Shaping a minibinder for an RNA phosphodiesterase

A phenylalanine sits on a strand of the RNA 2',3'-cyclic phosphodiesterase from Bacillaceae, offering a greasy ring within a site rich in charged side chains. This enzyme is the target for a helical minibinder of 69 residues. All structures and binding outcomes here are computed, and none comes from an experiment.

Target: MNRRSHYFFALELPKECKRELNDWAGRAGDVYAFKSWVHPEDYHITLAFLGAAEQDKLKIALKLIEQKIAQYQPFLIEINGLGTFGQKDSPRILWADSEKSTMMQTVREMVYNACLEAGFELDTKPFVPHITLARRSKNKIEPGSITEWGSGLPRIEPCEIKNVVLYRTDTEKQPKYEPIVRFAIGK

Starting binder: MLSDDELFELIWSAYKAAVRAQRSKNGPKNPEVREEIQGIVDILEEEGSGHYDDILDYLYQFLYSAEEQ

Here is the predicted structure of the unmutated complex.
């Protein structure tokens, strides 16, 4: 049994949105140096991180989500610029900021609660949706400058969110997130 | 020298400690918890494979959001 497998539920992004985000990442990479850039096929919005995920708990969570996913509808999200996390002059994460909609919140809550009912221990921080683009700034940068610079990026068309996906992260491949189960929202 | 299994157990332990600390009002600011988690972050950054990036992102959020409070 491979104990190195990590699992998380996420919203899958449309291919068109991944391409537009990759254009943002390319433009940012021409100006800012980060140690690693996320492969565009790996872009996602995490809903619940499960870690190693005991298989019996995972089966329960999957059954609960399967039973409830038809009650929701696909929805649009807007991607509203760049944010950073980490030290202000040496960010550890560069992300695209996704506006939290009511439907996104309710779908996330359904997935989160299914995981709790299945016995997963999850954190209680408020849900802050985002799409990670890069990790670990190589150079010191002026605090806030990436966010201000990002305000000039081309507008990304609203993205239609149609799927909740269970991903596994135990590979050394690019892209590294393997879709295991896909739930079509509303079906 | 840590085996793959030993590294995974350290990382998983740090993740669970961070989750438990988030459930406590002052847990995220506990210096012993933060020092432990910072140590695991340092190991992950040095290892560099990207294999544990999803946990690393969570641990970054734990460390840096507590400083805002």
């Amino acid at each position: 049994m491979n104990r190195r497998s990590h699992y998380f539920f996420a919203l899958e992004l449309p291919k068109e949105c991944k391409r537009e985000l990759n254009d943002w990442a390319g433009r940012a990479g021409d100006v800012y140096a980060f140690k690693s850039w996320v492969h565009p096929e790996d872009y996602h919005i995490t809903l619940a991180f499960l870690g190693a995920a005991e298989q019996d708990k995972l089966k329960i969570a999957l059954k609960l989500i399967e039973q409830k996913i038809a009650q929701y509808q696909p929805f649009l999200i807007e991607i509203n610029g760049l944010g950073t996390f980490g030290q202000k002059d040496s960010p550890r994460i560069l992300w695209a900021d996704s506006e939290k909609s009511t439907m996104m919140q309710t779908v996330r809550e359904m997935v989160y609660n299914a995981c709790l009912e299945a016995g997963f221990e999850l954190d209680t921080k408020p849900f802050v949706p985002h799409i990670t683009l890069a990790r670990r700034s190589k150079n010191k940068i002026e605090p806030g400058s990436i966010t201000e610079w990002g305000s000039g990026l081309p507008r990304i068309e609203p993205c239609e969110i149609k799927n909740v996906v269970l991903y596994r992260t135990d590979t050394e491949k690019q892209p590294k997130y393997e879709p295991i189960v896909r739930f079509a929202i509303g079906k | 020298m840590l085996s793959d299994d030993e590294l995974f157990e350290l990382i998983w332990s740090a993740y669970k400690a961070a989750v438990r600390a988030q459930r406590s009002k002052n847990g995220p600011k506990n210096p012993e918890v933060r020092e432990e988690i910072q140590g695991i972050v340092d190991i992950l950054e040095e290892e560099g494979s990207g294999h544990y990036d999803d946990i690393l992102d969570y641990l970054y959020q734990f460390l840096y959001s507590a400083e805002e409070q």

That ring, the target's Phe49, initially meets the binder's first and third helices. A script picks the binder's substitutions, and each mutant is compared with the template, the best design so far.

The binder bearing histidine 51 to asparagine is predicted to engage the target about as tightly as the template does. Either side chain rests on the target's Thr171 from the third helix. The template stays.

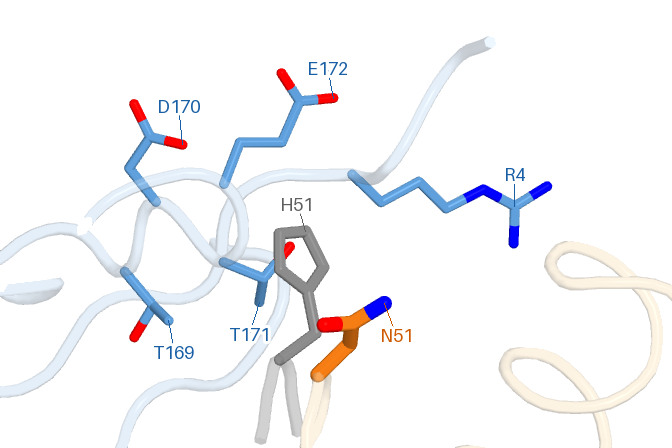
Histidine 51 to asparagine near the target's Thr171, with the old side chain gray, the new one orange and target residues blue. The close-ups each come from a single predicted structure, whose polar contacts are dashed; only those that persist from model to model count as bonds in the text.

With arginine 20 to tyrosine, histidine 51 to serine and aspartate 54 to tryptophan included, the binder is expected to underperform the template. The original residues meet the target's Glu121, Thr171 and His6, respectively. Tryptophan may be too bulky here, but this rejected mutant cannot be placed reliably enough to tell.

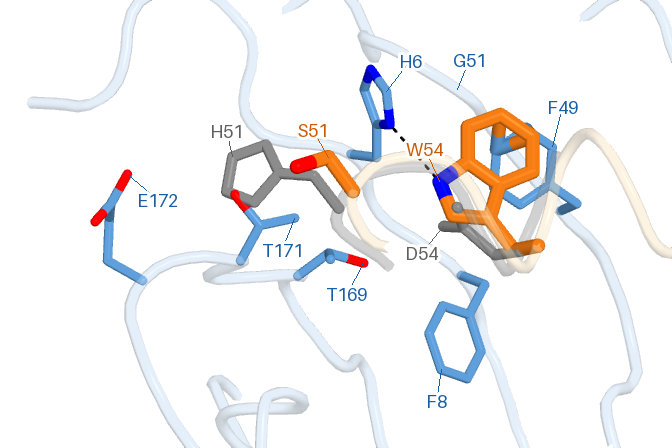
Aspartate 54 to tryptophan and histidine 51 to serine near the target's His6, Phe49 and Thr171.

With aspartate 4 to proline and isoleucine 55 to valine in place, predicted binding stays level. Proline touches the target's Arg4, and the smaller valine still reaches its His6 and Phe49. Neither is kept.

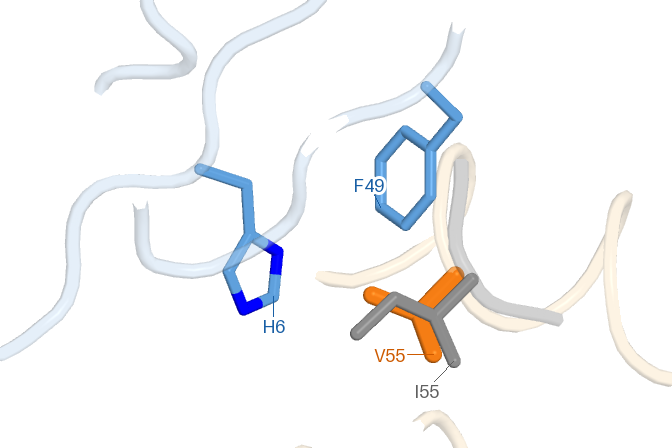
Isoleucine 55 to valine beside the target's His6 and Phe49.

Following histidine 51 to lysine and isoleucine 55 to tyrosine, the modelled complex shows improved binding. Lysine forms a salt bridge with the target's Glu172, though it also nears the like-charged Arg4. Tyrosine keeps isoleucine's contacts, extends to the target's Gly51 and hydrogen-bonds to its Ala52 backbone. Either could help, and both enter the template.

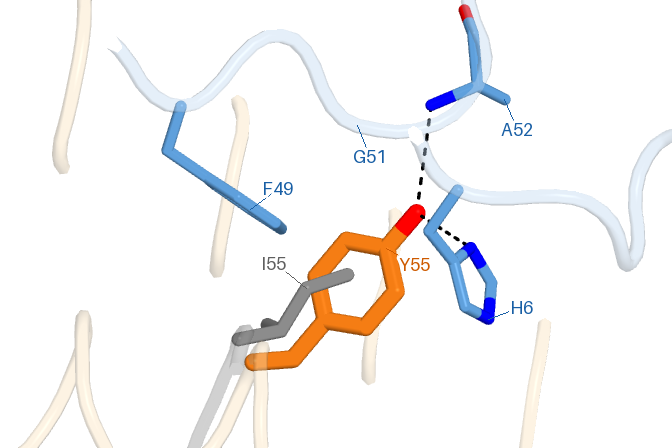
Isoleucine 55 to tyrosine beside the target's His6, Phe49, Gly51 and Ala52.

In our computational screen, glutamate 68 to phenylalanine is predicted to strengthen binding. Glutamate has no stable partner in the binder's tail, whereas the ring lies against the target's Lys125, plausibly exploiting lysine's hydrocarbon stem. The substitution is kept.

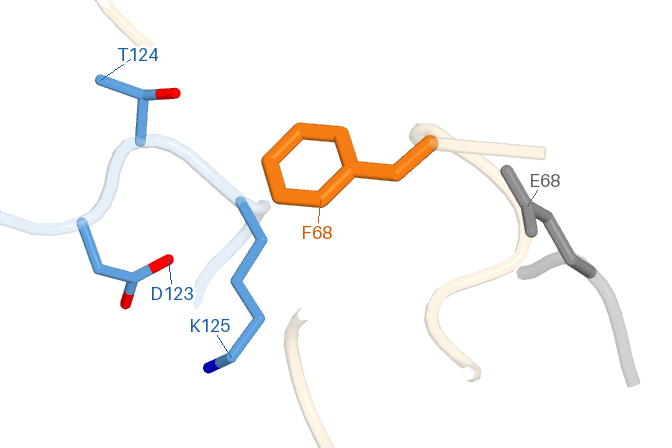
Glutamate 68 to phenylalanine near the target's Lys125, with the old binder overlaid on the new pose.

The binder bearing valine 19 to isoleucine and glutamine 22 to serine is predicted to grip more tightly than the template. Both face a target loop from the first helix. Valine touches that loop's Glu121, while the longer isoleucine also reaches Leu122 and Asp123. Serine preserves hydrogen bonding to the target's Thr124. The pair, perhaps a snugger fit, carries forward.

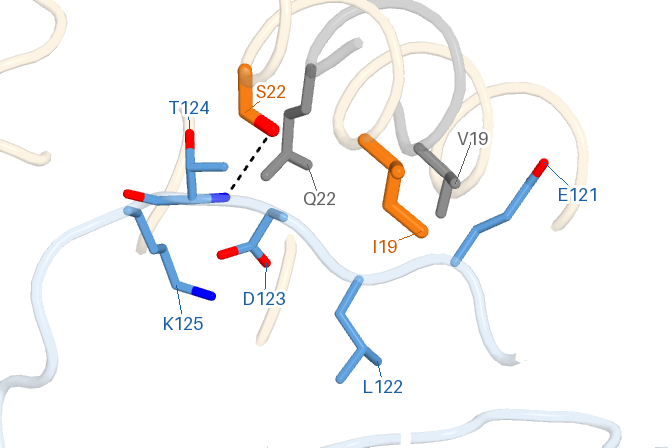
Valine 19 to isoleucine and glutamine 22 to serine along the target's Glu121 to Lys125.

With aspartate 4 to glutamate and lysine 51 to histidine included, the binder is expected to track the template closely. Glutamate gains a salt bridge with the target's Arg4, while position 51 shifts from the target's Thr171 to Glu172. Neither is adopted.

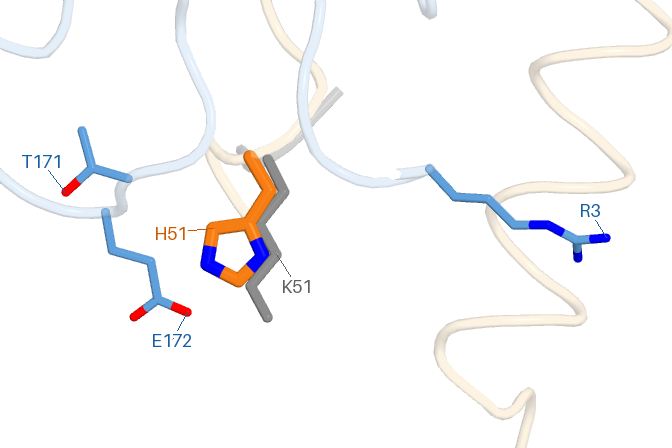
Lysine 51 to histidine near the target's Thr171 and Glu172.

With arginine 23 to tyrosine, tyrosine 60 to leucine and glutamine 61 to valine in place, predicted binding rises. Tyr23 retains the hydrogen bond to the target's Leu122 backbone and adds packing against its Thr124. Leu60 still meets the target's Arg92 and Ile93, and Val61 its Phe85 and Lys125. Nonpolar side chains may suit these patches, but none earns individual credit. All join the template.

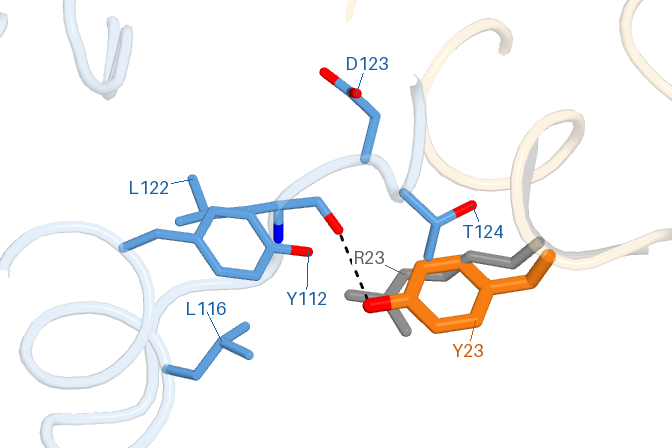
Arginine 23 to tyrosine beside the target's Leu122 and Thr124.

Following isoleucine 19 to proline, glutamine 38 to glutamate and leucine 60 to phenylalanine, the modelled complex shows severely impaired binding. Position 19 lets go of the target loop and position 60 loses the target's Ile93, although Glu38 hydrogen-bonds to its Gln87. The whole binder shifts, possibly because proline distorts the first helix. The mutant is discarded.

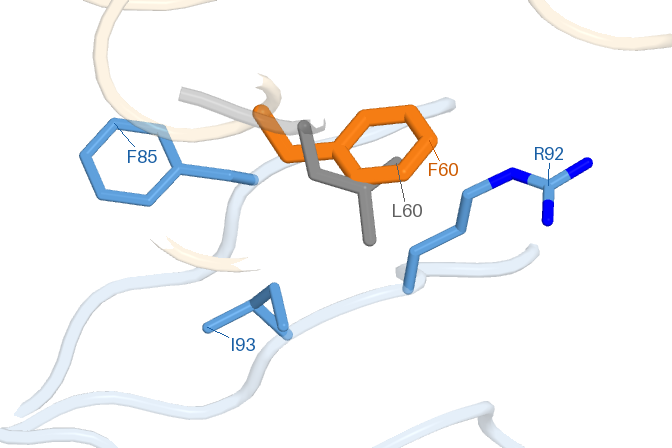
Leucine 60 to phenylalanine near the target's Phe85, Arg92 and Ile93.

Together, aspartate 54 to alanine, tyrosine 55 to histidine and leucine 60 to isoleucine are predicted to weaken binding. Alanine gives up hydrogen bonds to the target's His6 and Thr169, histidine loses the target's Gly51 and Ala52, and isoleucine keeps leucine's partners. Either loss could matter, and the template stands.

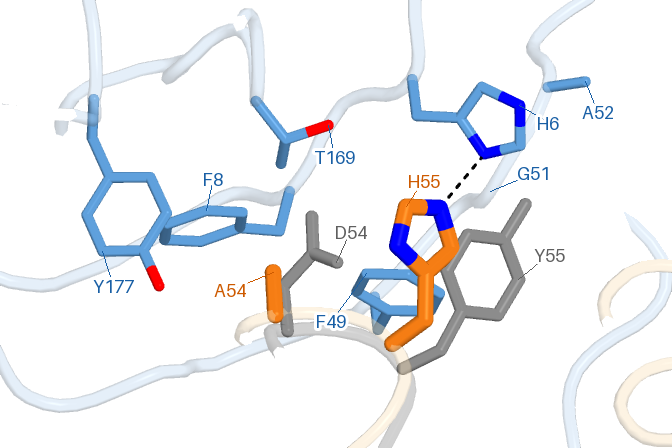
Aspartate 54 to alanine and tyrosine 55 to histidine near the target's His6, Phe49 and Thr169.

The binder bearing aspartate 4 to glutamate and tyrosine 55 to arginine is predicted to hold far less tightly than the template, and is dropped. Glutamate again pairs with the target's Arg4 and was tolerated earlier, so suspicion falls on Arg55. It retains only the target's His6, and its charge probably suits the Phe49 patch poorly.

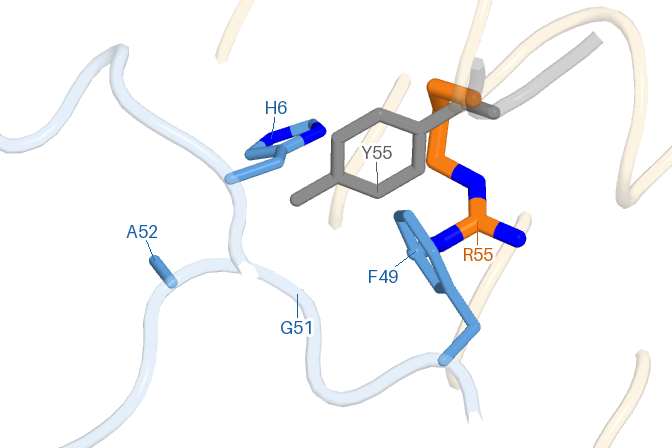
Tyrosine 55 to arginine beside the target's His6, Phe49, Gly51 and Ala52.

With isoleucine 11 to alanine, aspartate 54 to alanine and serine 65 to glycine included, the binder is expected to outbind the template. Position 11 has no lasting target contact before or after, and position 65 only grazes the target's Phe85 and Val128. Ala54 trades hydrogen bonds for a seat against the target's Phe8 and Phe49. Removing a charge there may help, suggesting that alanine's earlier setback came from its companions. All three are kept.

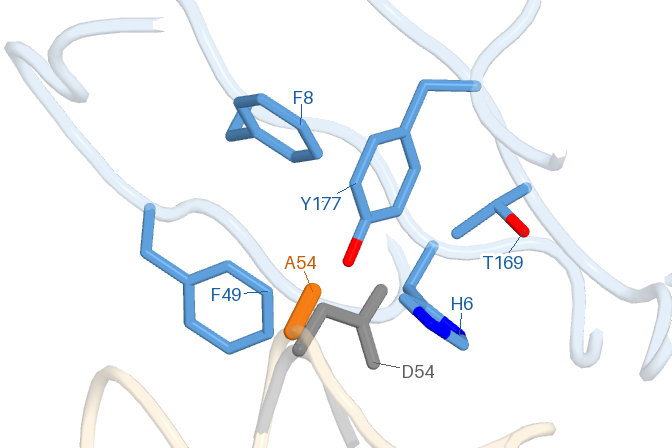
Aspartate 54 to alanine near the target's His6, Phe8 and Phe49.

With tyrosine 15 to glutamine, isoleucine 19 to valine and lysine 51 to histidine in place, predicted binding holds steady. Glutamine leaves the target's Phe49 but hydrogen-bonds to its Leu50 backbone. Valine keeps isoleucine's partners, and histidine bonds to the target's Arg4 backbone and Thr171. Gains may offset losses, and the template remains.

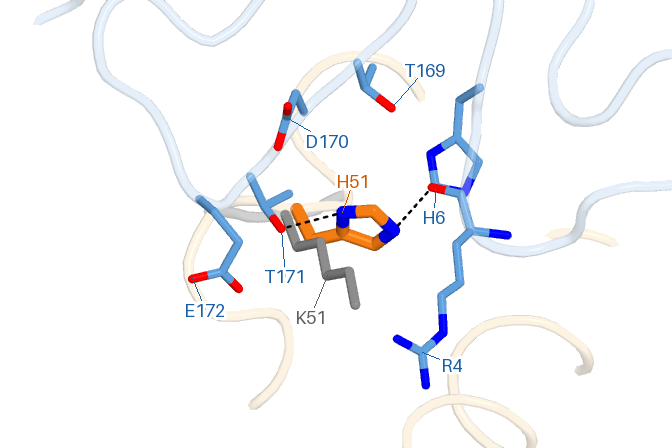
Lysine 51 to histidine near the target's Arg4, His6 and Thr171.

Following tyrosine 15 to lysine, the modelled complex shows essentially unchanged binding. Lysine still lies against the target's Phe49 and Leu50 without tyrosine's hydrogen bond to the backbone, so both ring and bond seem dispensable. The template keeps tyrosine.

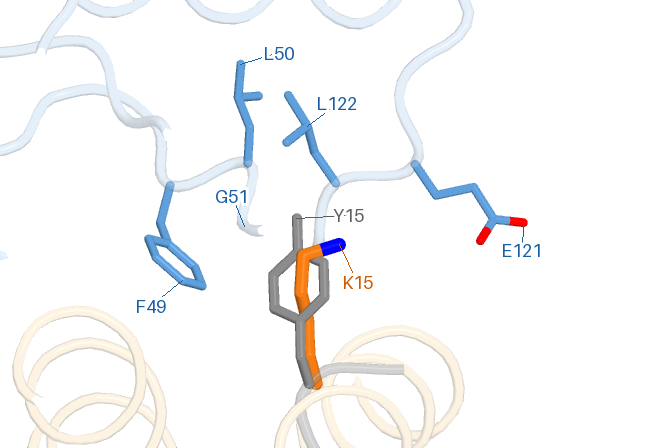
Tyrosine 15 to lysine beside the target's Phe49 and Leu50.

In the screen, glutamine 38 to glutamate, aspartate 53 to tyrosine and glutamine 69 to valine are predicted to leave binding about the same. Tyr53 exchanges salt bridges with the target's Arg135 and Lys176 for contact with its Pro175 and a hydrogen bond to its Ser36. Glu38 pairs with the target's Arg92, perhaps compensating, while Val69 keeps only the target's Pro126. None carries forward.

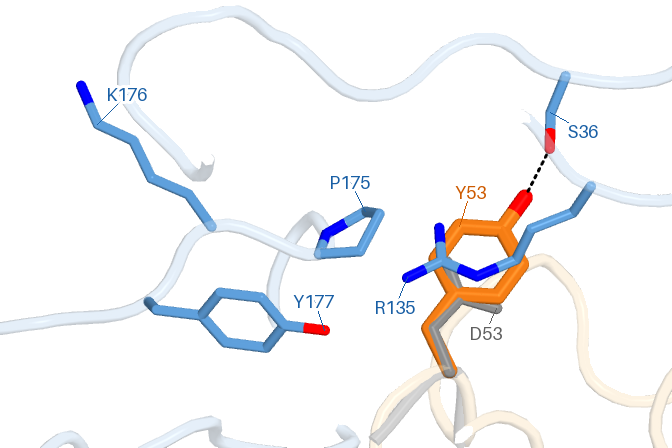
Aspartate 53 to tyrosine among the target's Ser36, Arg135, Pro175 and Lys176.

The binder bearing aspartate 5 to tyrosine, alanine 54 to methionine and tyrosine 58 to phenylalanine is predicted to engage about as tightly as the template. Methionine reaches further, to the target's His44, Thr46 and Tyr177. However, position 5 loses a salt bridge to the target's Arg4, and position 58 a hydrogen bond to its Asp123. The template is unchanged.

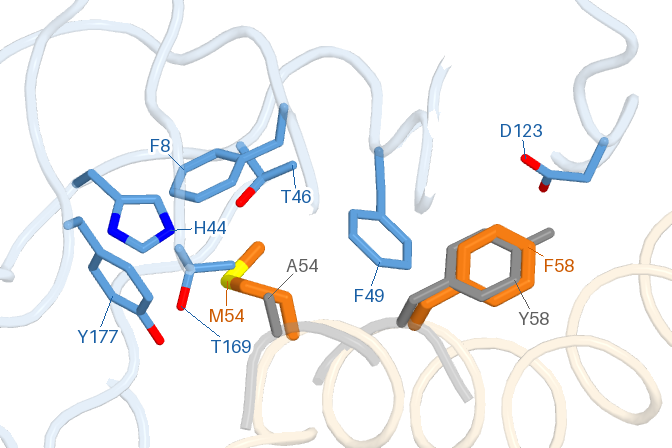
Alanine 54 to methionine and tyrosine 58 to phenylalanine near the target's His44, Phe49 and Asp123.

With glycine 50 to serine, tyrosine 55 to phenylalanine and tyrosine 64 to histidine included, the binder is expected to roughly match the template, which stays. Serine loses glycine's backbone hydrogen bond to the target's Lys176, and histidine retains the target's Phe85 and Gly86. Phe55 covers the target's His6, Phe49 and Gly51 as tyrosine does, suggesting that the ring matters more than the hydroxyl.

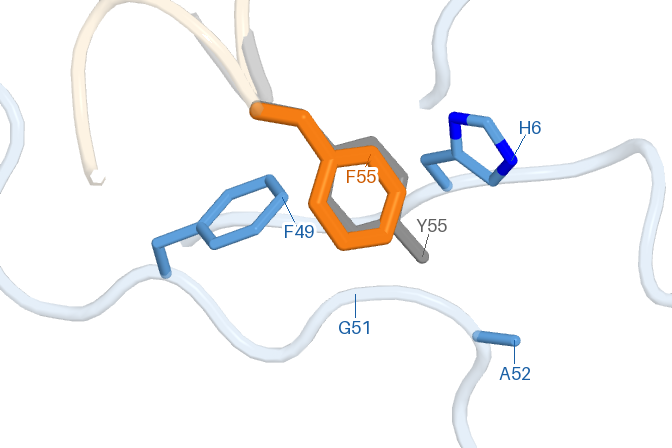
Tyrosine 55 to phenylalanine beside the target's His6, Phe49 and Gly51.

The best design overall carries Ala11, Ile19, Ser22, Tyr23, Lys51, Ala54, Tyr55, Leu60, Val61, Gly65 and Phe68, and is predicted to bind far better than the starting binder.

Final binder: MLSDDELFELAWSAYKAAIRASYSKNGPKNPEVREEIQGIVDILEEEGSGKYDAYLDYLLVFLYGAEFQ

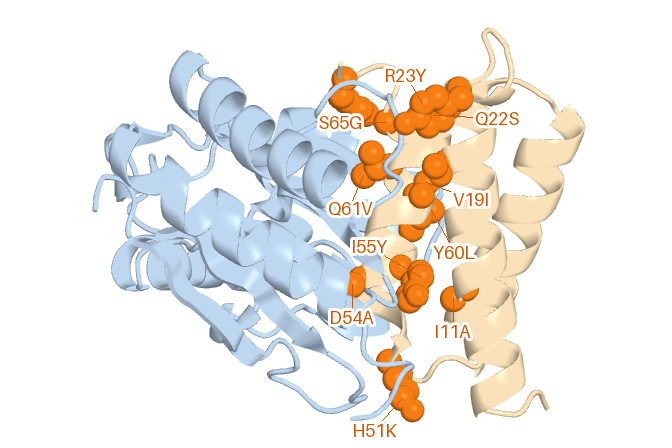
The final complex, with the target pale blue, the binder pale orange and side chains that differ from the start as orange spheres.

The predictions favor a binder that covers the target's Phe49 region with tyrosine or phenylalanine at 55 and alanine or methionine at 54. Along the target's Glu121 to Thr124 loop, they favor a branched nonpolar residue at 19, a small hydrogen-bonding one at 22 and tyrosine at 23. Compact nonpolar residues at 60 and 61 suit the target's Ile93 and Phe85, while binder acids at 42, 45, 53 and 57 complement its Arg92, Arg135 and Arg136.

Most of these preferences are inferred from grouped substitutions. Only phenylalanine at 68 shows a predicted gain when tried alone, and it ends up against the target's Phe85 and Trp95. Binder positions 4, 15 and 51 appear forgiving. The likeliest things to avoid are proline at 19, tryptophan at 54, and arginine or perhaps histidine at 55.